The target is S-adenosylmethionine decarboxylase from a bacterium of the candidate phyla.

Target sequence: MKITTVSFLFSEGEHDLLNDKQAVHDLLHDIVKVANLTPLDYSVHAFEPQGLSATLILSESHIALHTWPEDGTGYVLLSSCMQPDENFIPAASDLIQKAFRASVNTAKELV

Starting binder, a nanobody numbered sequentially along its chain: QVQLQESGGGLVQPGGSLRLSCAASGTDVGKAGMGWYRQAPGKERELVASIYKSGRTKYAESVEGRFTISRDNVKNTLYLQMNSLKPEDTAMYYCRDYKYNSWGQGTQVTVSS

Every structure and binding outcome here is a computed prediction, and nothing has been measured.

Trial 1. Does G33->E, in the binder's CDR1, bring about stronger predicted binding than that of the starting design?

Result: No, predicted binding weakens sharply. Binder G33 only grazes target E70, and with glutamate in its place the model finds no reliable arrangement for the complex. Glycine has no side chain, so the change adds both bulk and negative charge beside an acidic target residue. Crowding or repulsion could be responsible, and the trial does not separate them. The starting design remains the running best.

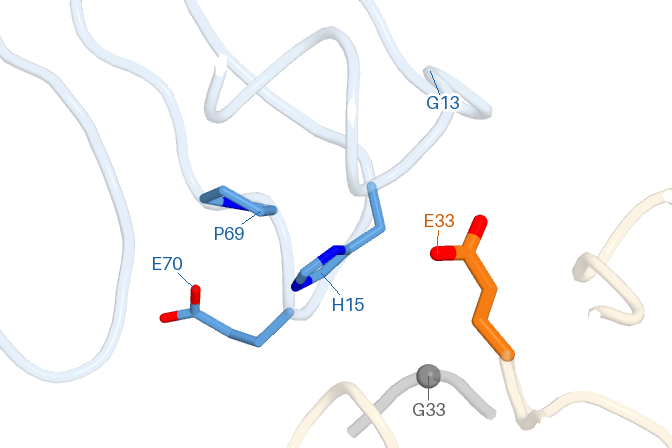
G33->E near target G13, H15, P69 and E70, with the old side chain in gray, the new one in orange and target residues in blue. These views use one predicted model apiece and draw its polar contacts as dashes; some don't hold up in repeat predictions, and the text doesn't count them.

Trial 2. Does Y98->W, in the binder's CDR3, improve predicted binding, or is it a liability?

Result: It improves predicted binding. The tyrosine rests against target H15 and E70 while its backbone hydrogen-bonds to target Q50, and tryptophan keeps all of these interactions. Elsewhere, binder Y52 stops leaning on target D71, and binder R96 loses its close packing with target H15. No new partner appears to explain the gain, but the broader indole ring plausibly covers the same surface more fully. W98 is carried forward in the new running best.

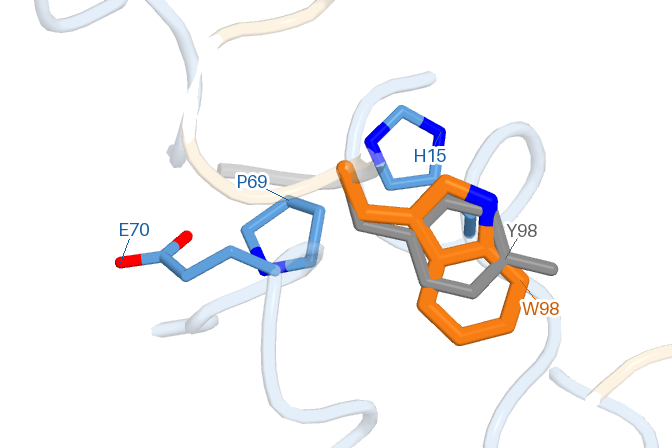
Y98->W beside target H15, P69 and E70.

Trial 3. For predicted binding to the target, is the W98->I variant an upgrade or a downgrade?

Result: A large downgrade. Where binder W98 lies against target H15 and E70, isoleucine leaves the complex without a dependable modelled structure. Isoleucine is hydrophobic too, but it is shorter, branched and has no flat face. The inference is that this site needs the shape and reach of a ring, and that hydrophobicity alone is not enough. W98 stays.

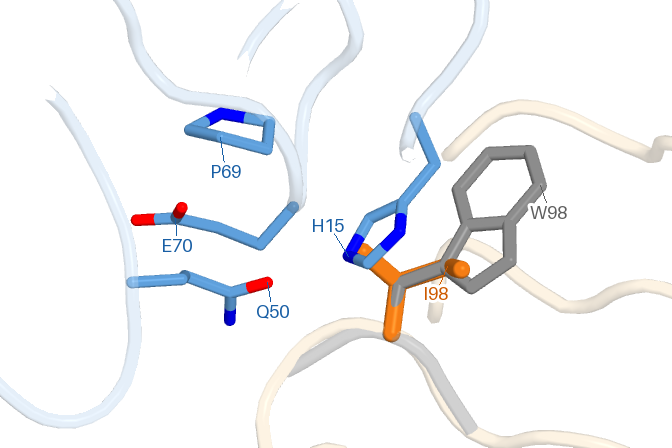
W98->I, with the variant overlaid on the earlier design's pose, near target H15, Q50, P69 and E70.

Trial 4. If R96->K went into the binder's CDR3, would the modelled complex be more or less stable?

Result: Less stable, by the prediction. Binder R96 hydrogen-bonds to target H15 and forms a salt bridge with target D16, both in a helical stretch. Lysine makes the same kinds of contact with the same partners, so the contacts alone do not explain the drop. Arginine's longer reach and flat guanidinium group may hold these neighbours with better geometry than lysine's amine can. The running best keeps R96.

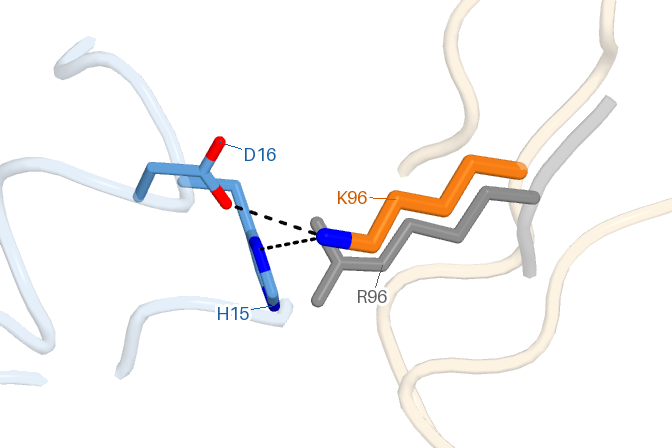
R96->K with target H15 and D16.

Trial 5. Which direction does predicted binding move with S54->T, in the binder's CDR2?

Result: Upward. Neither serine nor threonine makes a lasting contact with the target, so the contacts offer no explanation. Threonine keeps the hydroxyl and adds a methyl branch, which might steady the loop that carries binder Y52 and R56, but that is conjecture. T54 joins W98 in the running best.

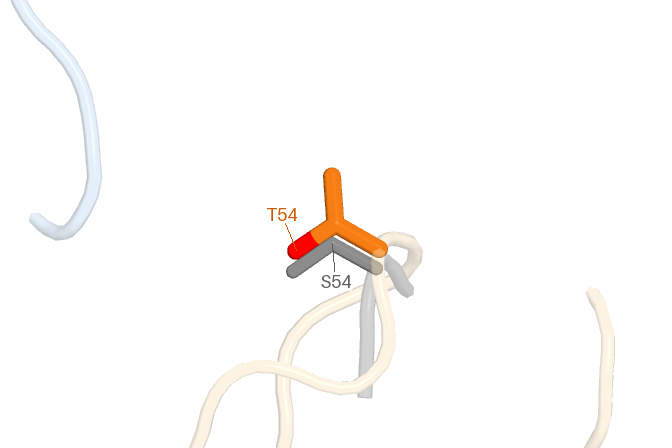
S54->T, with no target residue near enough to be drawn.

Trial 6. Do Y52->F in the binder's CDR2 and N101->Q in its CDR3 together bring about stronger predicted binding than that of the running best?

Result: Yes, stronger binding is predicted. Binder Y52 sits against target E12 and G72 and hydrogen-bonds to the backbone of target E12 and G13. Phenylalanine, lacking the hydroxyl, gives up those hydrogen bonds but keeps the ring contacts.

At the other site, binder N101 only brushes target H15. Glutamine, one methylene longer, settles against target H15 and Q50 and hydrogen-bonds to the backbone of target P49. The extra reach looks useful, but the changes arrive together and neither can take the credit alone. Both F52 and Q101 are carried forward.

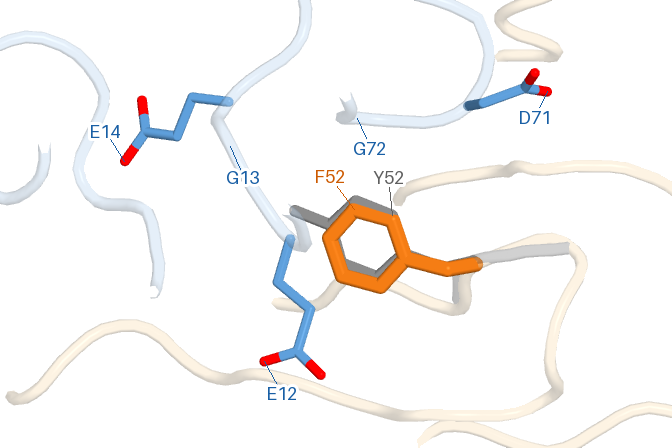
Y52->F among target E12, G13, E14, D71 and G72.

Trial 7. Does F52->P in the binder improve predicted binding, or is it a liability?

Result: It's a serious liability in the prediction. The ring of binder F52 spans target E12, in a loop, and target G72, in a strand. With proline, the model cannot place the binder with any certainty. Proline removes the aromatic surface, restricts the backbone and lacks an amide hydrogen, so lost packing and a distorted CDR2 are both plausible causes. F52 is retained.

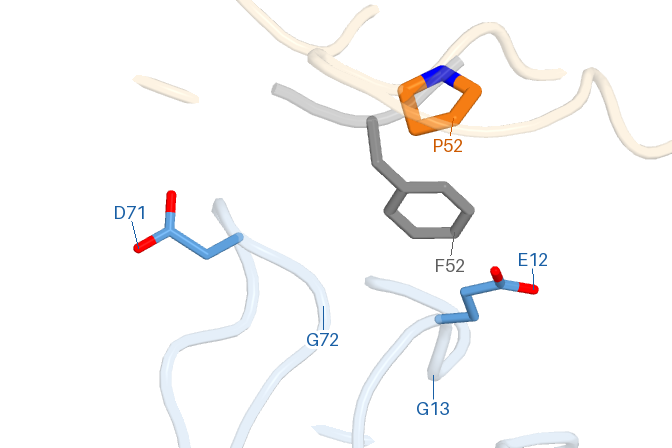
F52->P near target E12, G13, D71 and G72.

Trial 8. For predicted binding to the target, is the variant with K53->N in CDR2 an upgrade or a downgrade?

Result: Neither; it is predicted to be a sideways move. In the running best, binder K53 lies along target D71 and forms a salt bridge with it. Asparagine replaces this with a hydrogen bond to the same aspartate. A neutral polar partner apparently serves D71 about as well as a charged one. With no clear gain, the running best keeps K53.

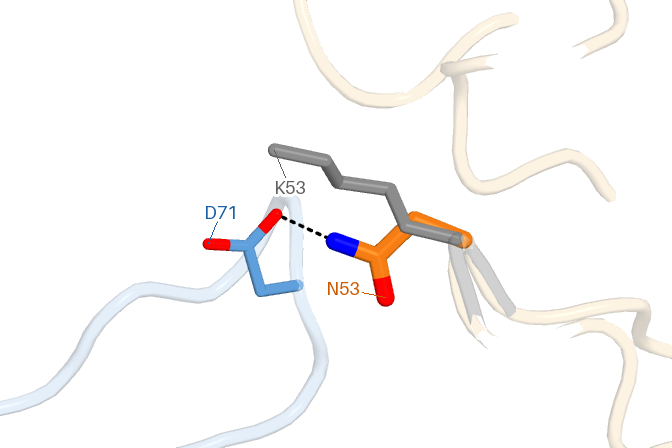
K53->N beside target D71.

Trial 9. If W98->S went into the binder, would the modelled complex be more or less stable?

Result: Far less stable, by the prediction. The contacts of binder W98 with target H15, E70 and Q50 give way to a complex with no trustworthy arrangement. Serine could in principle still make the backbone hydrogen bond to Q50, but it is much too small to replace the ring. Together with the isoleucine result, this suggests that the side chain's broad surface is what matters. W98 stays.

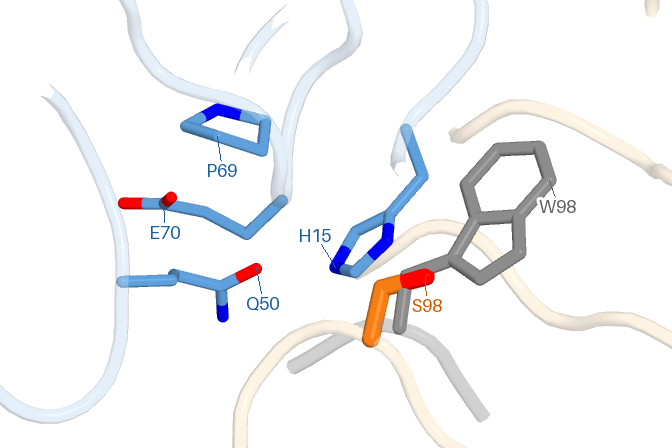
W98->S near target H15, Q50, P69 and E70.

Trial 10. Which direction does predicted binding move with K53->S in the binder's CDR2 and K99->L in its CDR3?

Result: Steeply downward. Serine at binder position 53 loses the salt bridge and makes only glancing contact with target D71. Binder K99 hydrogen-bonds through its backbone to target Q50, whereas leucine lacks that bond and merely skims target P49 and Q50. Since leucine has the same backbone groups, the loop or the whole binder has probably shifted.

The pair also removes positive charge from a binder facing a largely acidic patch. Trial 8 suggests that the charge at position 53 is dispensable, but asparagine keeps a hydrogen bond that serine does not, so the blame cannot be assigned to either change. Both lysines remain.

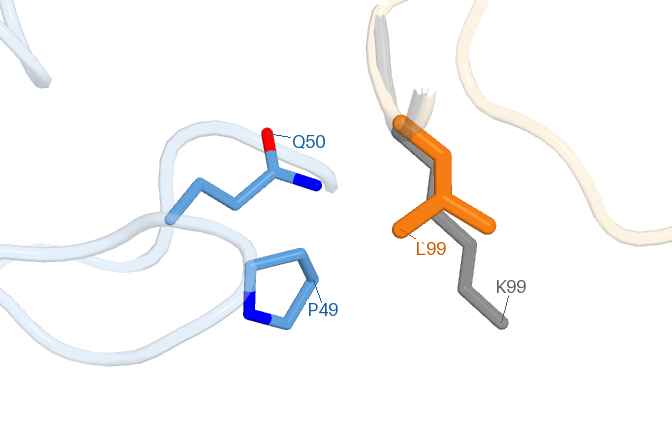
K99->L near target P49 and Q50, with the earlier binder overlaid on the new pose.

Trial 11. Does R56->Y, in the binder's CDR2, bring about stronger predicted binding than that of the running best?

Result: No, predicted binding weakens greatly. Binder R56 both lies against target E12 and forms a salt bridge with it. Tyrosine preserves the packing but cannot pair with the charge. The salt bridge therefore seems to be the valuable part, in contrast to the one at target D71, where a neutral substitute suffices. R56 is kept.

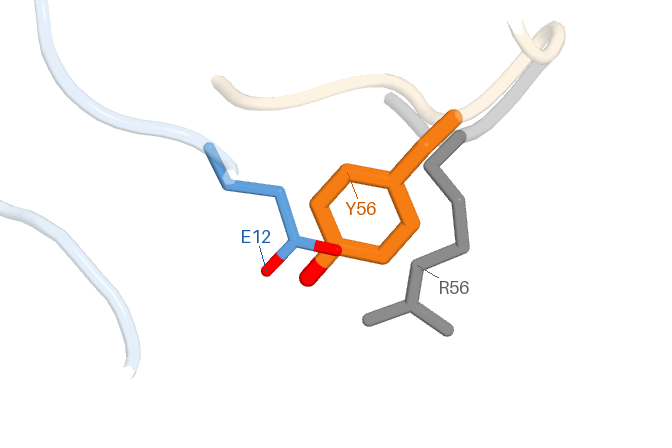
R56->Y beside target E12.

Trial 12. Does combining G33->A in the binder's CDR1 with K58->S in its CDR2 improve predicted binding, or is it a liability?

Result: It's a major liability in the prediction. Binder K58 rests on target E12 and hydrogen-bonds to the backbone of target E12 and R101, while binder G33 just touches target E70. The variant yields no credible placement on the target. Serine is probably too short to reach the backbone groups that lysine bridges, and even alanine's methyl might crowd position 33. Either change could be responsible, and neither is adopted.

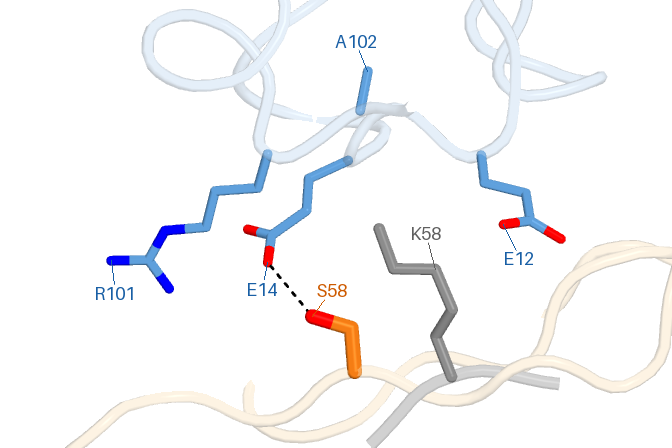
K58->S near target E12, E14, R101 and A102.

Trial 13. For predicted binding to the target, is the variant with G33->L and F52->I an upgrade or a downgrade?

Result: A large downgrade. The model again fails to settle on a complex. Leucine adds bulk where binder G33 approaches target E70, and isoleucine removes the flat ring that binder F52 lays against target E12 and G72. Every replacement tried for G33, charged or not, has now accompanied a steep predicted loss, which fits a shortage of room. Only glutamate is tested alone, however, so that reading is tentative. G33 and F52 stay.

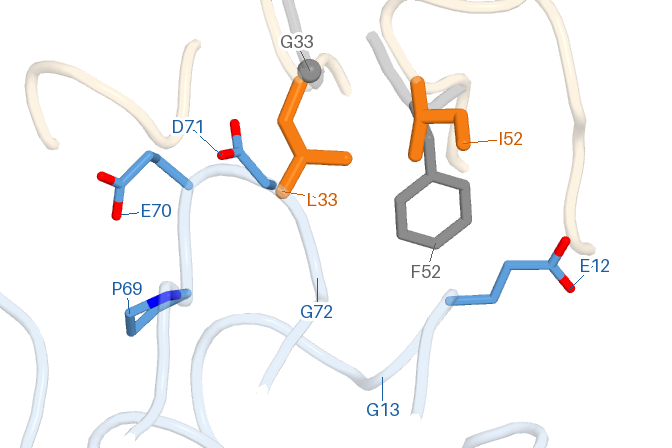
G33->L and F52->I, with the variant overlaid on the earlier design's pose, near target E12, G13, P69, E70, D71 and G72.

Trial 14. If F52->M and R96->N went into the binder, would the modelled complex be more or less stable?

Result: Much less stable, by the prediction, and no convincing bound arrangement emerges. Methionine offers target E12 and G72 a flexible chain in place of a rigid ring. Asparagine is shorter than binder R96 and uncharged, so it cannot form the salt bridge with target D16 and may not reach target H15. Even lysine fares worse than arginine there, which makes R96->N a reasonable suspect, though the two effects are not separated. The running best is unchanged.

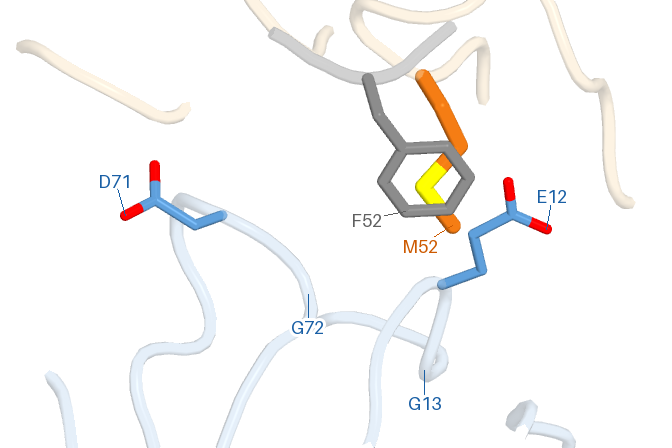
F52->M near target E12, G13, D71 and G72.

Trial 15. Which direction does predicted binding move with Q101->L in the binder?

Result: Downward. Binder Q101 nestles against target H15 and Q50 and hydrogen-bonds to the backbone of target P49. Leucine touches P49 and Q50, but it has no amide for that hydrogen bond and loses contact with H15. Elsewhere, binder R96 loses its hydrogen bond to target H15, while binder G33 gains a backbone-to-backbone hydrogen bond with target E70. That gain apparently does not make up for the losses around H15 and P49, suggesting that this site prefers a long polar side chain. Q101 is retained.

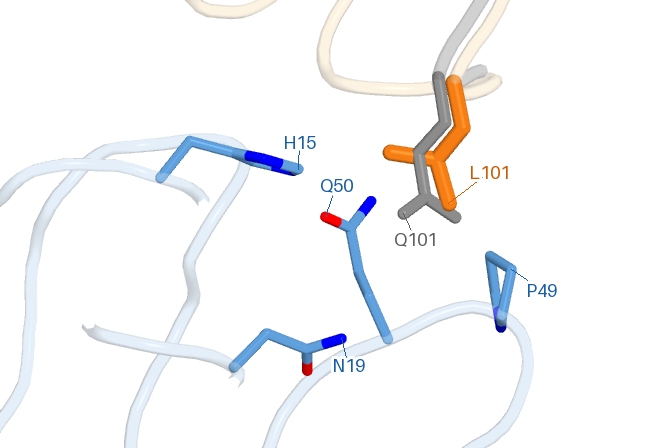
Q101->L among target H15, N19, P49 and Q50.

Trial 16. Does W98->R in the binder bring about stronger predicted binding than that of the running best?

Result: No, predicted binding falls a long way. Arginine keeps tryptophan's contact with target H15 and the backbone hydrogen bond to target Q50, but it no longer lies against target E70. A positive charge might seem a natural match for that glutamate, yet no salt bridge forms. Only tyrosine and tryptophan are seen to engage both H15 and E70, so the position appears to need an aromatic ring. W98 stays.

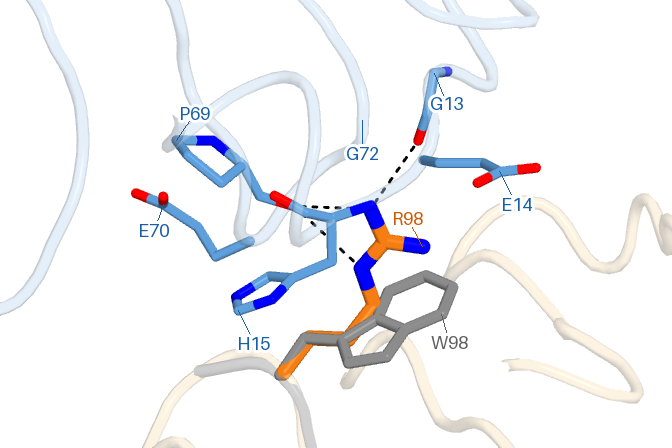
W98->R near target G13, E14, H15, P69, E70 and G72.

The best design overall is the one from trial 6, carrying Y52->F, S54->T, Y98->W and N101->Q. It is predicted to bind far better than the starting design, and its interface is modelled with confidence.

Final sequence: QVQLQESGGGLVQPGGSLRLSCAASGTDVGKAGMGWYRQAPGKERELVASIFKTGRTKYAESVEGRFTISRDNVKNTLYLQMNSLKPEDTAMYYCRDWKYQSWGQGTQVTVSS

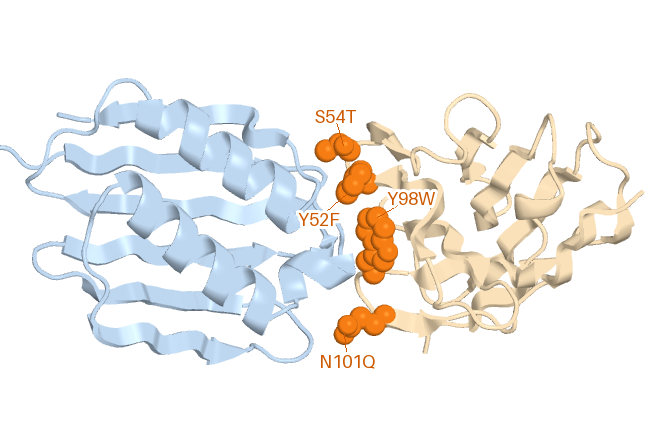
The whole final complex, with the target in pale blue, the binder in pale orange and the side chains that differ from the start as orange spheres.

Against this target, the predictions favor aromatic rings flanked by long charged or polar side chains. In the binder's CDR3, position 98 wants a broad ring across target H15 and E70, with tryptophan ahead of tyrosine. Position 96 favors arginine over lysine for target H15 and D16, and position 101 favors glutamine over leucine for reaching target H15, Q50 and the backbone of P49. The backbone of binder K99 also holds target Q50.

In the binder's CDR2, the predictions favor a ring at position 52 against target E12 and G72, and arginine at position 56 to pair with target E12. Position 53 accepts lysine or asparagine as a partner for target D71, and threonine is preferred to serine at position 54 for reasons the contacts do not reveal. Binder K58, which bridges the backbone of target E12 and R101, is sensible to keep, although it and K99 are changed only in pairs. Framework L47 rests against target E14 and is untested.

The predictions argue against small, aliphatic or charged replacements at binder position 98, proline at 52 and loss of the positive charge at 56. They also discourage glutamate at binder position 33 beside target E70 and, more tentatively, anything there larger than glycine.